The target was a PilT protein domain protein from Chloroflexota, possibly a single domain of a longer chain. Its site combined exposed hydrophobic side chains on helices with loops carrying serines and basic residues.

Target sequence: MRVVLDVNVFVSALISSRGAPRLIVDAWRDEAYALLLSAAILEEMARVLAYPRLAALHGMTAAEVADWLALVREESRIVEPTEQIDISADETDNRYLECAVAGGADYLVTGDKQHLLPLGAFRGIRIVSPATFAALLQIGPA

The starting design was a helical minibinder of 90 residues: SIEALREFLRTVGDDPGLKAKARKLLVLEIFDVYFELVDGPSEKEIYEFYDFLYERVDMEEVRRRVLSEDPEEVLREVVERFLEEKRRRQ

Every structure and binding outcome here came from prediction, and nothing was measured.

At the start, the binder's second helix laid Leu28, Phe31 and Phe35 across target Leu57, Ile15, Ser12 and Ser16, while binder Asp32, Glu36 and Glu72 gathered around target Arg18. In the following loop, Asp39 reached target Lys113, Ser129 and Ala131. The third helix brought Glu43 to target Asn8 and set Ile46, Tyr47, Tyr50 and Asp51 against the target's stretch from Tyr51 to Leu57.

In the first trial, predicted binding with F31N + E36A + D51N worsened sharply. Binder Phe31 had rested on target Ile15 and Leu57, while Glu36 and Asp51 had formed salt bridges with target Arg18 and Arg53, respectively. The variant could not be placed reliably, so its contacts were unknown. Losing a hydrophobic ring along with both charges was plausibly too much, though no one change could be blamed.

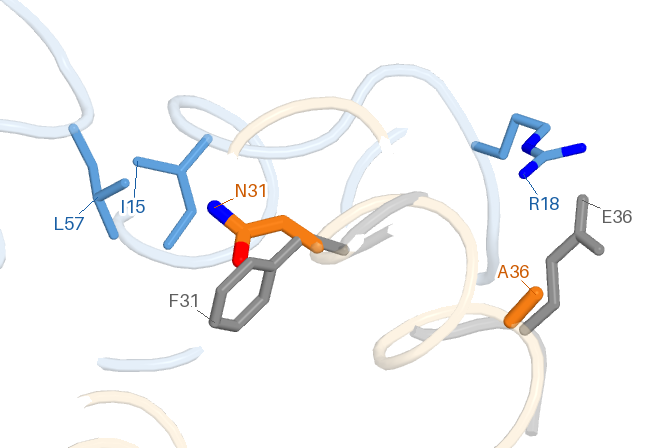
F31N and E36A beside target Ile15, Arg18 and Leu57, with old side chains in gray, new ones in orange and target residues in blue. These views use one predicted model apiece and draw its polar contacts as dashes; the text follows the consensus of the predictions, so the two can differ.

The D51L + E72V variant came next, and its computed binding was on par with that of the starting design, which was retained. The salt bridges from these binder positions to target Arg53 and Arg18 disappeared, and neither new side chain found a lasting partner. Binder Glu43 and Tyr47 also lost touch with target Asn8 and Tyr51, respectively. However, binder Glu29 and Asp32 now paired with Arg18, which suggested that neighbouring acids could cover for one another.

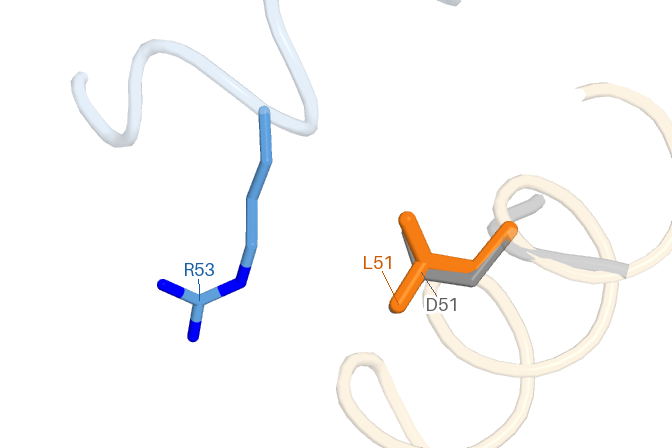
The binder's D51L change beside target Arg53.

With F31W, the binder was predicted to bind more weakly than the starting design. Tryptophan lay against target Ile15 and Leu57 just as phenylalanine had, and binder Asp32 gained a salt bridge to target Arg18. The contacts therefore did not explain the loss, although the larger ring may have fitted the space less comfortably.

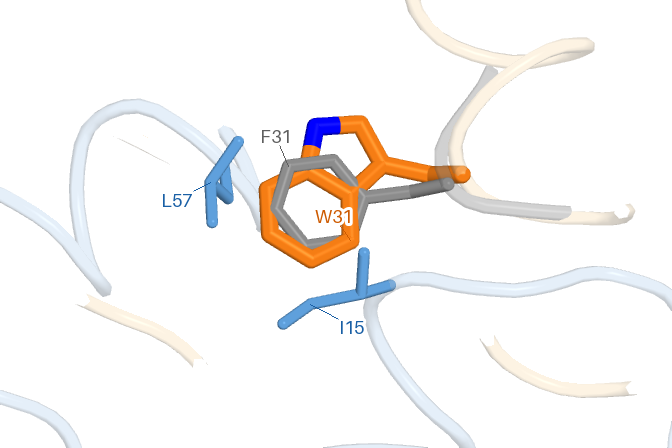
F31W with target Ile15 and Leu57.

Once I46D + D51N was made, the binder was expected to grip the target far more loosely than the starting design did. Binder Ile46 had leaned on target Leu54 and Asp51 had paired with target Arg53, but the variant gave no dependable arrangement. Since the charge at position 51 had already been removed without evident cost, my suspicion fell on Asp46: a carboxylate is expensive to strip of water beside a leucine.

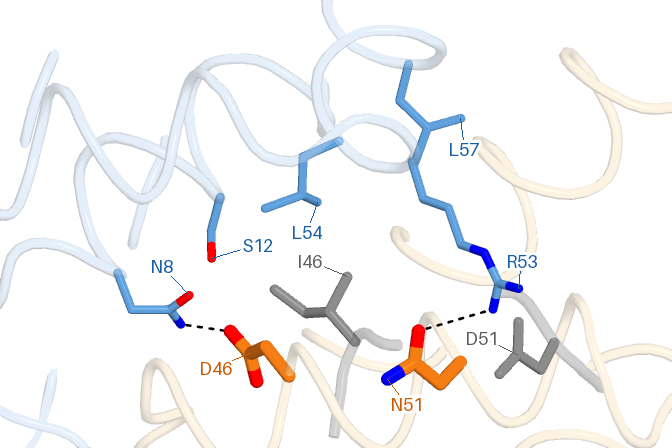
I46D and D51N among target Asn8, Ser12, Arg53, Leu54 and Leu57.

Modelled binding with V27T + L28M worsened relative to the starting design. Binder position 27 only grazed target Leu57, whether it held valine or threonine. Leu28, however, had packed against that leucine, and the more flexible methionine kept no consistent contact. That loss offered the simplest explanation, though a cost from the threonine could not be excluded.

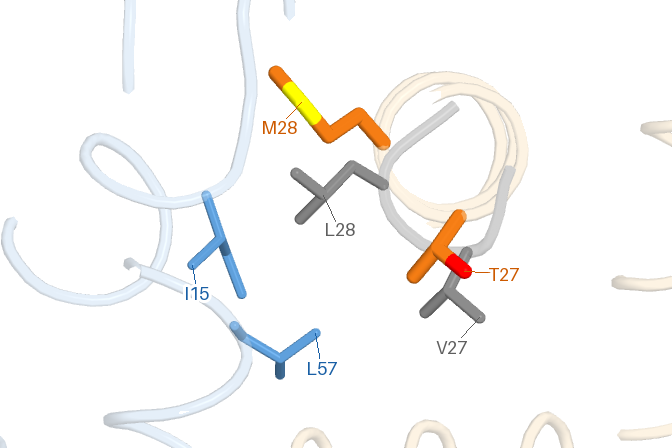
V27T and L28M near target Ile15 and Leu57.

For the F31V + Y47D + E60D variant, predicted binding was far weaker than that of the starting design. No trustworthy complex emerged. Binder Phe31 had covered target Ile15 and Leu57, and Tyr47 had lain against target Tyr51, Arg53 and Leu54, whereas Glu60 had no regular partner on the target. Removing an aromatic ring from each contacting helix probably mattered more than shortening that acid.

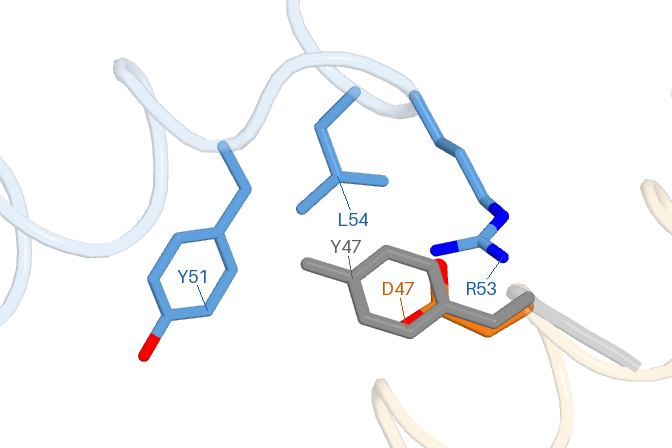
Y47D with target Tyr51, Arg53 and Leu54, the variant superimposed on the earlier design's pose.

The next trial tested I46F, and this binder was computed to bind more weakly than the starting design. Where isoleucine had met target Leu54, phenylalanine also reached Ile15 and Leu57, but binder Glu43 lost its hydrogen bond to target Asn8. The ring may have been too bulky to let its neighbours settle, even though it touched more of the target.

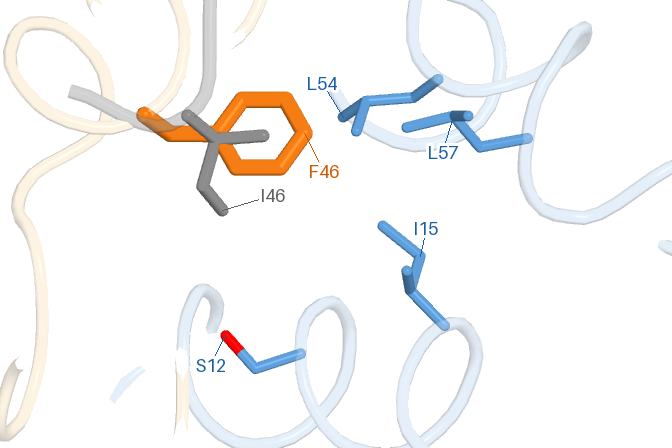
I46F among target Ser12, Ile15, Leu54 and Leu57.

With Y47F + M59F in place, the binder was predicted to grip the target more tightly than the starting design did, and it became the best design so far. Binder Phe47 kept the tyrosine's packing against target Tyr51, Arg53 and Leu54, so the hydroxyl appeared unnecessary. Position 59, in the binder's fourth helix, had no persistent target contact before or after. The contacts left the gain unexplained; easier burial of the ring at 47 and better packing within the binder at 59 were both possible. Both changes were carried forward.

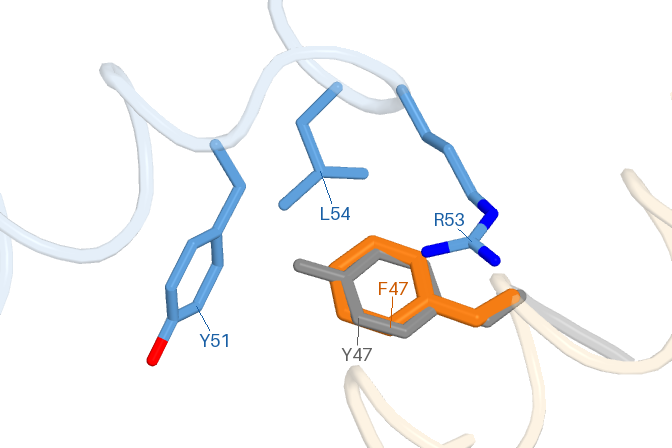
Y47F against target Tyr51, Arg53 and Leu54.

Computed binding with V27N + E43K worsened against this new best design. Asparagine gave up binder Val27's faint contact with target Leu57. Binder Glu43 had sat close to the like charge of target Glu44, and lysine removed that pairing and packed against target Val48. That looked helpful, but the lysine may have been uncomfortable near target Arg47, or Asn27 may have unsettled the binder's helix. The trial could not separate these possibilities.

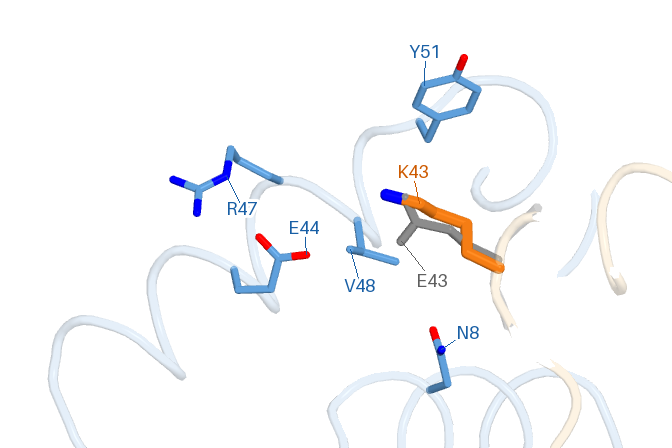
E43K with target Asn8, Glu44, Arg47, Val48 and Tyr51.

The E29D + V33F + F35Y variant was assessed next, and its predicted binding was stronger than that of the best design so far. Binder Tyr35 preserved the ring's packing on target Ser12, Ile15 and Ser16 and added a hydrogen bond to Ser12. Phe33 lay against target Arg18, which valine had only brushed, while Asp29 lost the glutamate's marginal contact there. Arg18 also lost its packing with binder Glu36 and its salt bridge with binder Glu72. An aromatic face suits arginine's flat guanidinium group and a hydroxyl suits serine, so either new ring could have contributed. All three changes were kept.

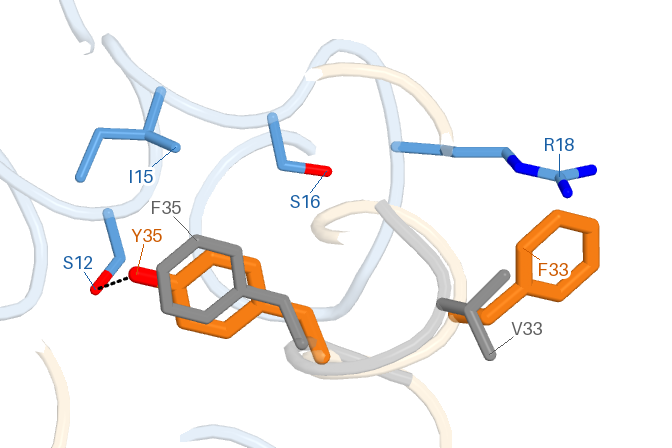
F35Y and V33F beside target Ser12, Ile15, Ser16 and Arg18.

Once D32Q + Y35N was introduced, the modelled grip was looser than that of the best design so far. Binder Gln32 kept hydrogen bonds to target Ser16 and the Ser17 backbone and added another to the Ile15 backbone, but lacked aspartate's salt bridge to Arg18, which paired again with binder Glu72. Asn35 still hydrogen-bonded to target Ser12 but no longer packed against it or Ile15, and binder Tyr50 came away from target Ala56. Extra polar contact apparently did not repay the lost ring and charge.

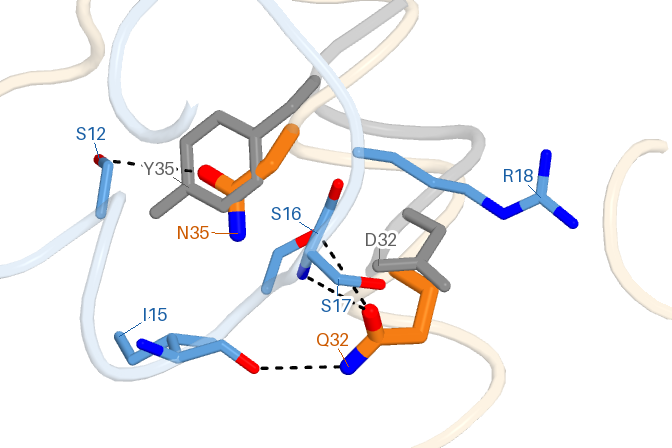
D32Q and Y35N with target Ser12, Ile15, Ser16, Ser17 and Arg18.

Predicted binding with Y35Q alone fell below that of the best design so far. Glutamine held on to target Ser12, hydrogen bond included, but lost the packing against Ile15 and Ser16. A hydrogen bond gained between binder Lys24 and the backbone of target Ala56 did not compensate. This isolated change argued that much of tyrosine's value lay in its ring.

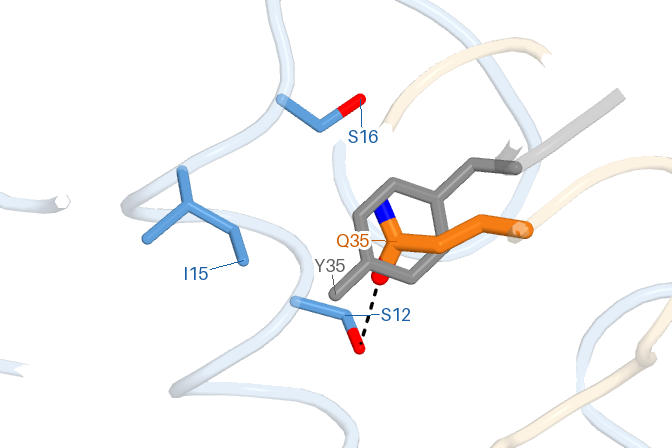
Y35Q beside target Ser12, Ile15 and Ser16.

For the D39E + D51E variant, computed binding was far weaker than that of the best design so far. Each acid grew by just a methylene. Binder Asp39 had hydrogen-bonded to target Ser129 and the Ala131 backbone, and through its own backbone to Lys113; Glu39 retained only the packing on Ala131. Glu51 kept the salt bridge to target Arg53 but not the packing, and binder Tyr50 lost contact with target Ala56. The loop seemed the likelier source of trouble, since hydrogen bonds depend closely on reach and direction.

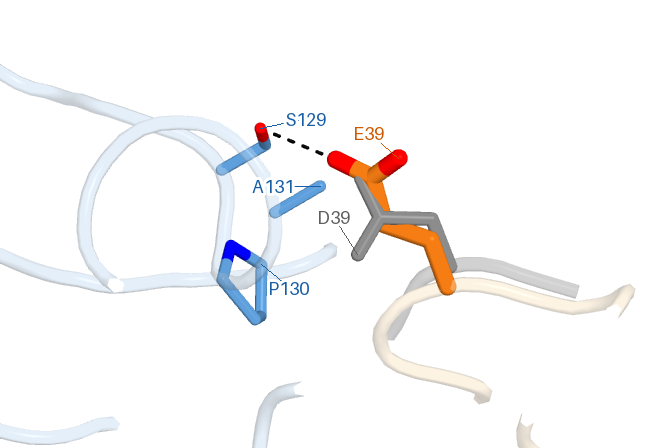
D39E with target Ser129, Pro130 and Ala131.

The I46V binder was predicted to bind about as strongly as the best design so far, and the change was not adopted. Isoleucine had by now only skimmed target Ser12, Ile15, Leu54 and Leu57, and valine settled against Leu54, so a slightly smaller aliphatic residue seemed acceptable. Binder Tyr35 lost its hydrogen bond to Ser12, a hint that this bond was not essential.

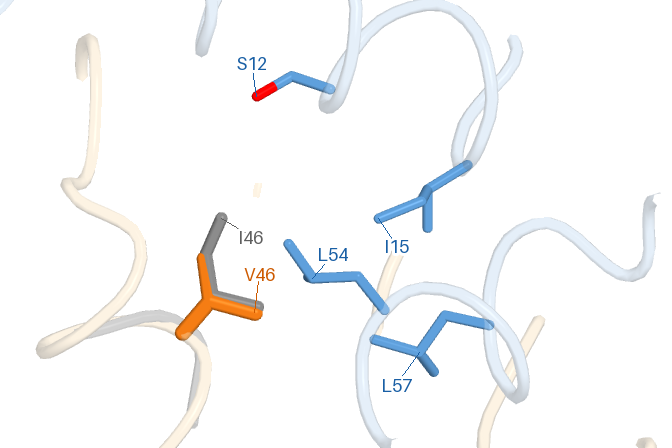
I46V among target Ser12, Ile15, Leu54 and Leu57.

After D39P + F47D, the binder was expected to hold the target far more loosely than the best design so far did. It shifted on the target, with Pro39 lying against target Pro21 and Pro130 and making none of aspartate's hydrogen bonds. Asp47 hydrogen-bonded to target Tyr51 and formed a salt bridge with Arg53, but left Leu54. Although new backbone hydrogen bonds formed elsewhere, binder Phe31 lost target Ile15, and binder Glu36 lost its salt bridge to target Arg18. The new polar contacts seemed a poor exchange for the original seating, with either change possibly responsible.

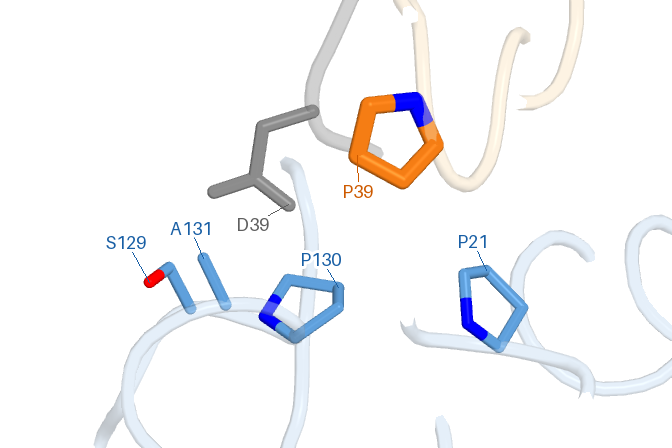
D39P near target Pro21, Ser129, Pro130 and Ala131.

Predicted binding with E43Y improved on the best design so far, and the change was kept. Binder Glu43 had hydrogen-bonded to target Asn8 while sitting near the negative charge of Glu44. Tyrosine bonded to Asn8 through its backbone and packed against target Val48 and Tyr51. Relief of repulsion and added packing probably both helped. Lysine had also removed the acid, but it had brought a positive charge, no ring and a second change.

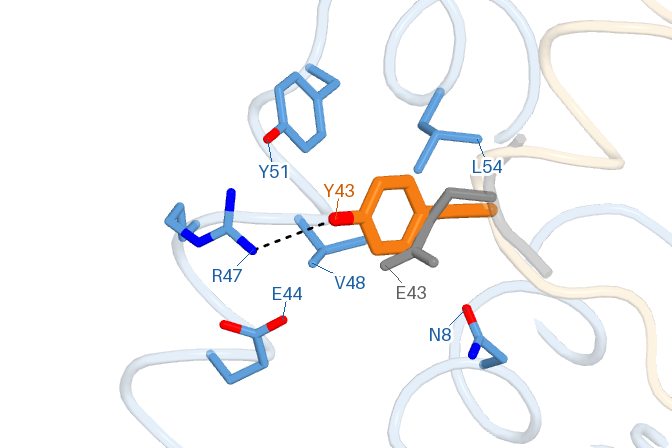
E43Y with target Asn8, Glu44, Arg47, Val48, Tyr51 and Leu54.

The best design overall thus carried E29D + V33F + F35Y + E43Y + Y47F + M59F. Its interface was modelled with confidence, and its predicted binding was far better than that of the starting design.

Final sequence: SIEALREFLRTVGDDPGLKAKARKLLVLDIFDFYYELVDGPSYKEIFEFYDFLYERVDFEEVRRRVLSEDPEEVLREVVERFLEEKRRRQ

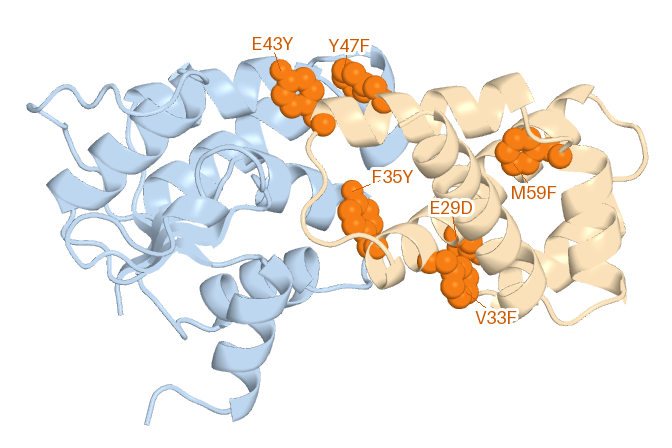
The whole final complex, with the target in pale blue, the binder in pale orange and side chains that differ from the start as orange spheres.

Taken together, the predictions favored a hydrophobic face of well-matched sizes. On the binder, that meant Leu28 and Phe31 over the target's Ile15 and Leu57 patch, isoleucine or valine at 46, and Phe47 and Tyr50 along the target helix bearing Arg53. They favored tyrosine at binder position 35, against target Ser12, Ile15 and Ser16, and at 43, against target Val48 and Tyr51. Around this face, the preferred design kept the short Asp39 for target Ser129 and Ala131, Asp32 and Glu36 for target Arg18, and a seemingly more dispensable Asp51 for target Arg53. The predictions disfavored larger rings at binder positions 31 and 46, an amide in place of the ring at 35 and, with the caution that these came alongside other changes, small residues at 31, acids at 46 or 47, and glutamate or proline at 39.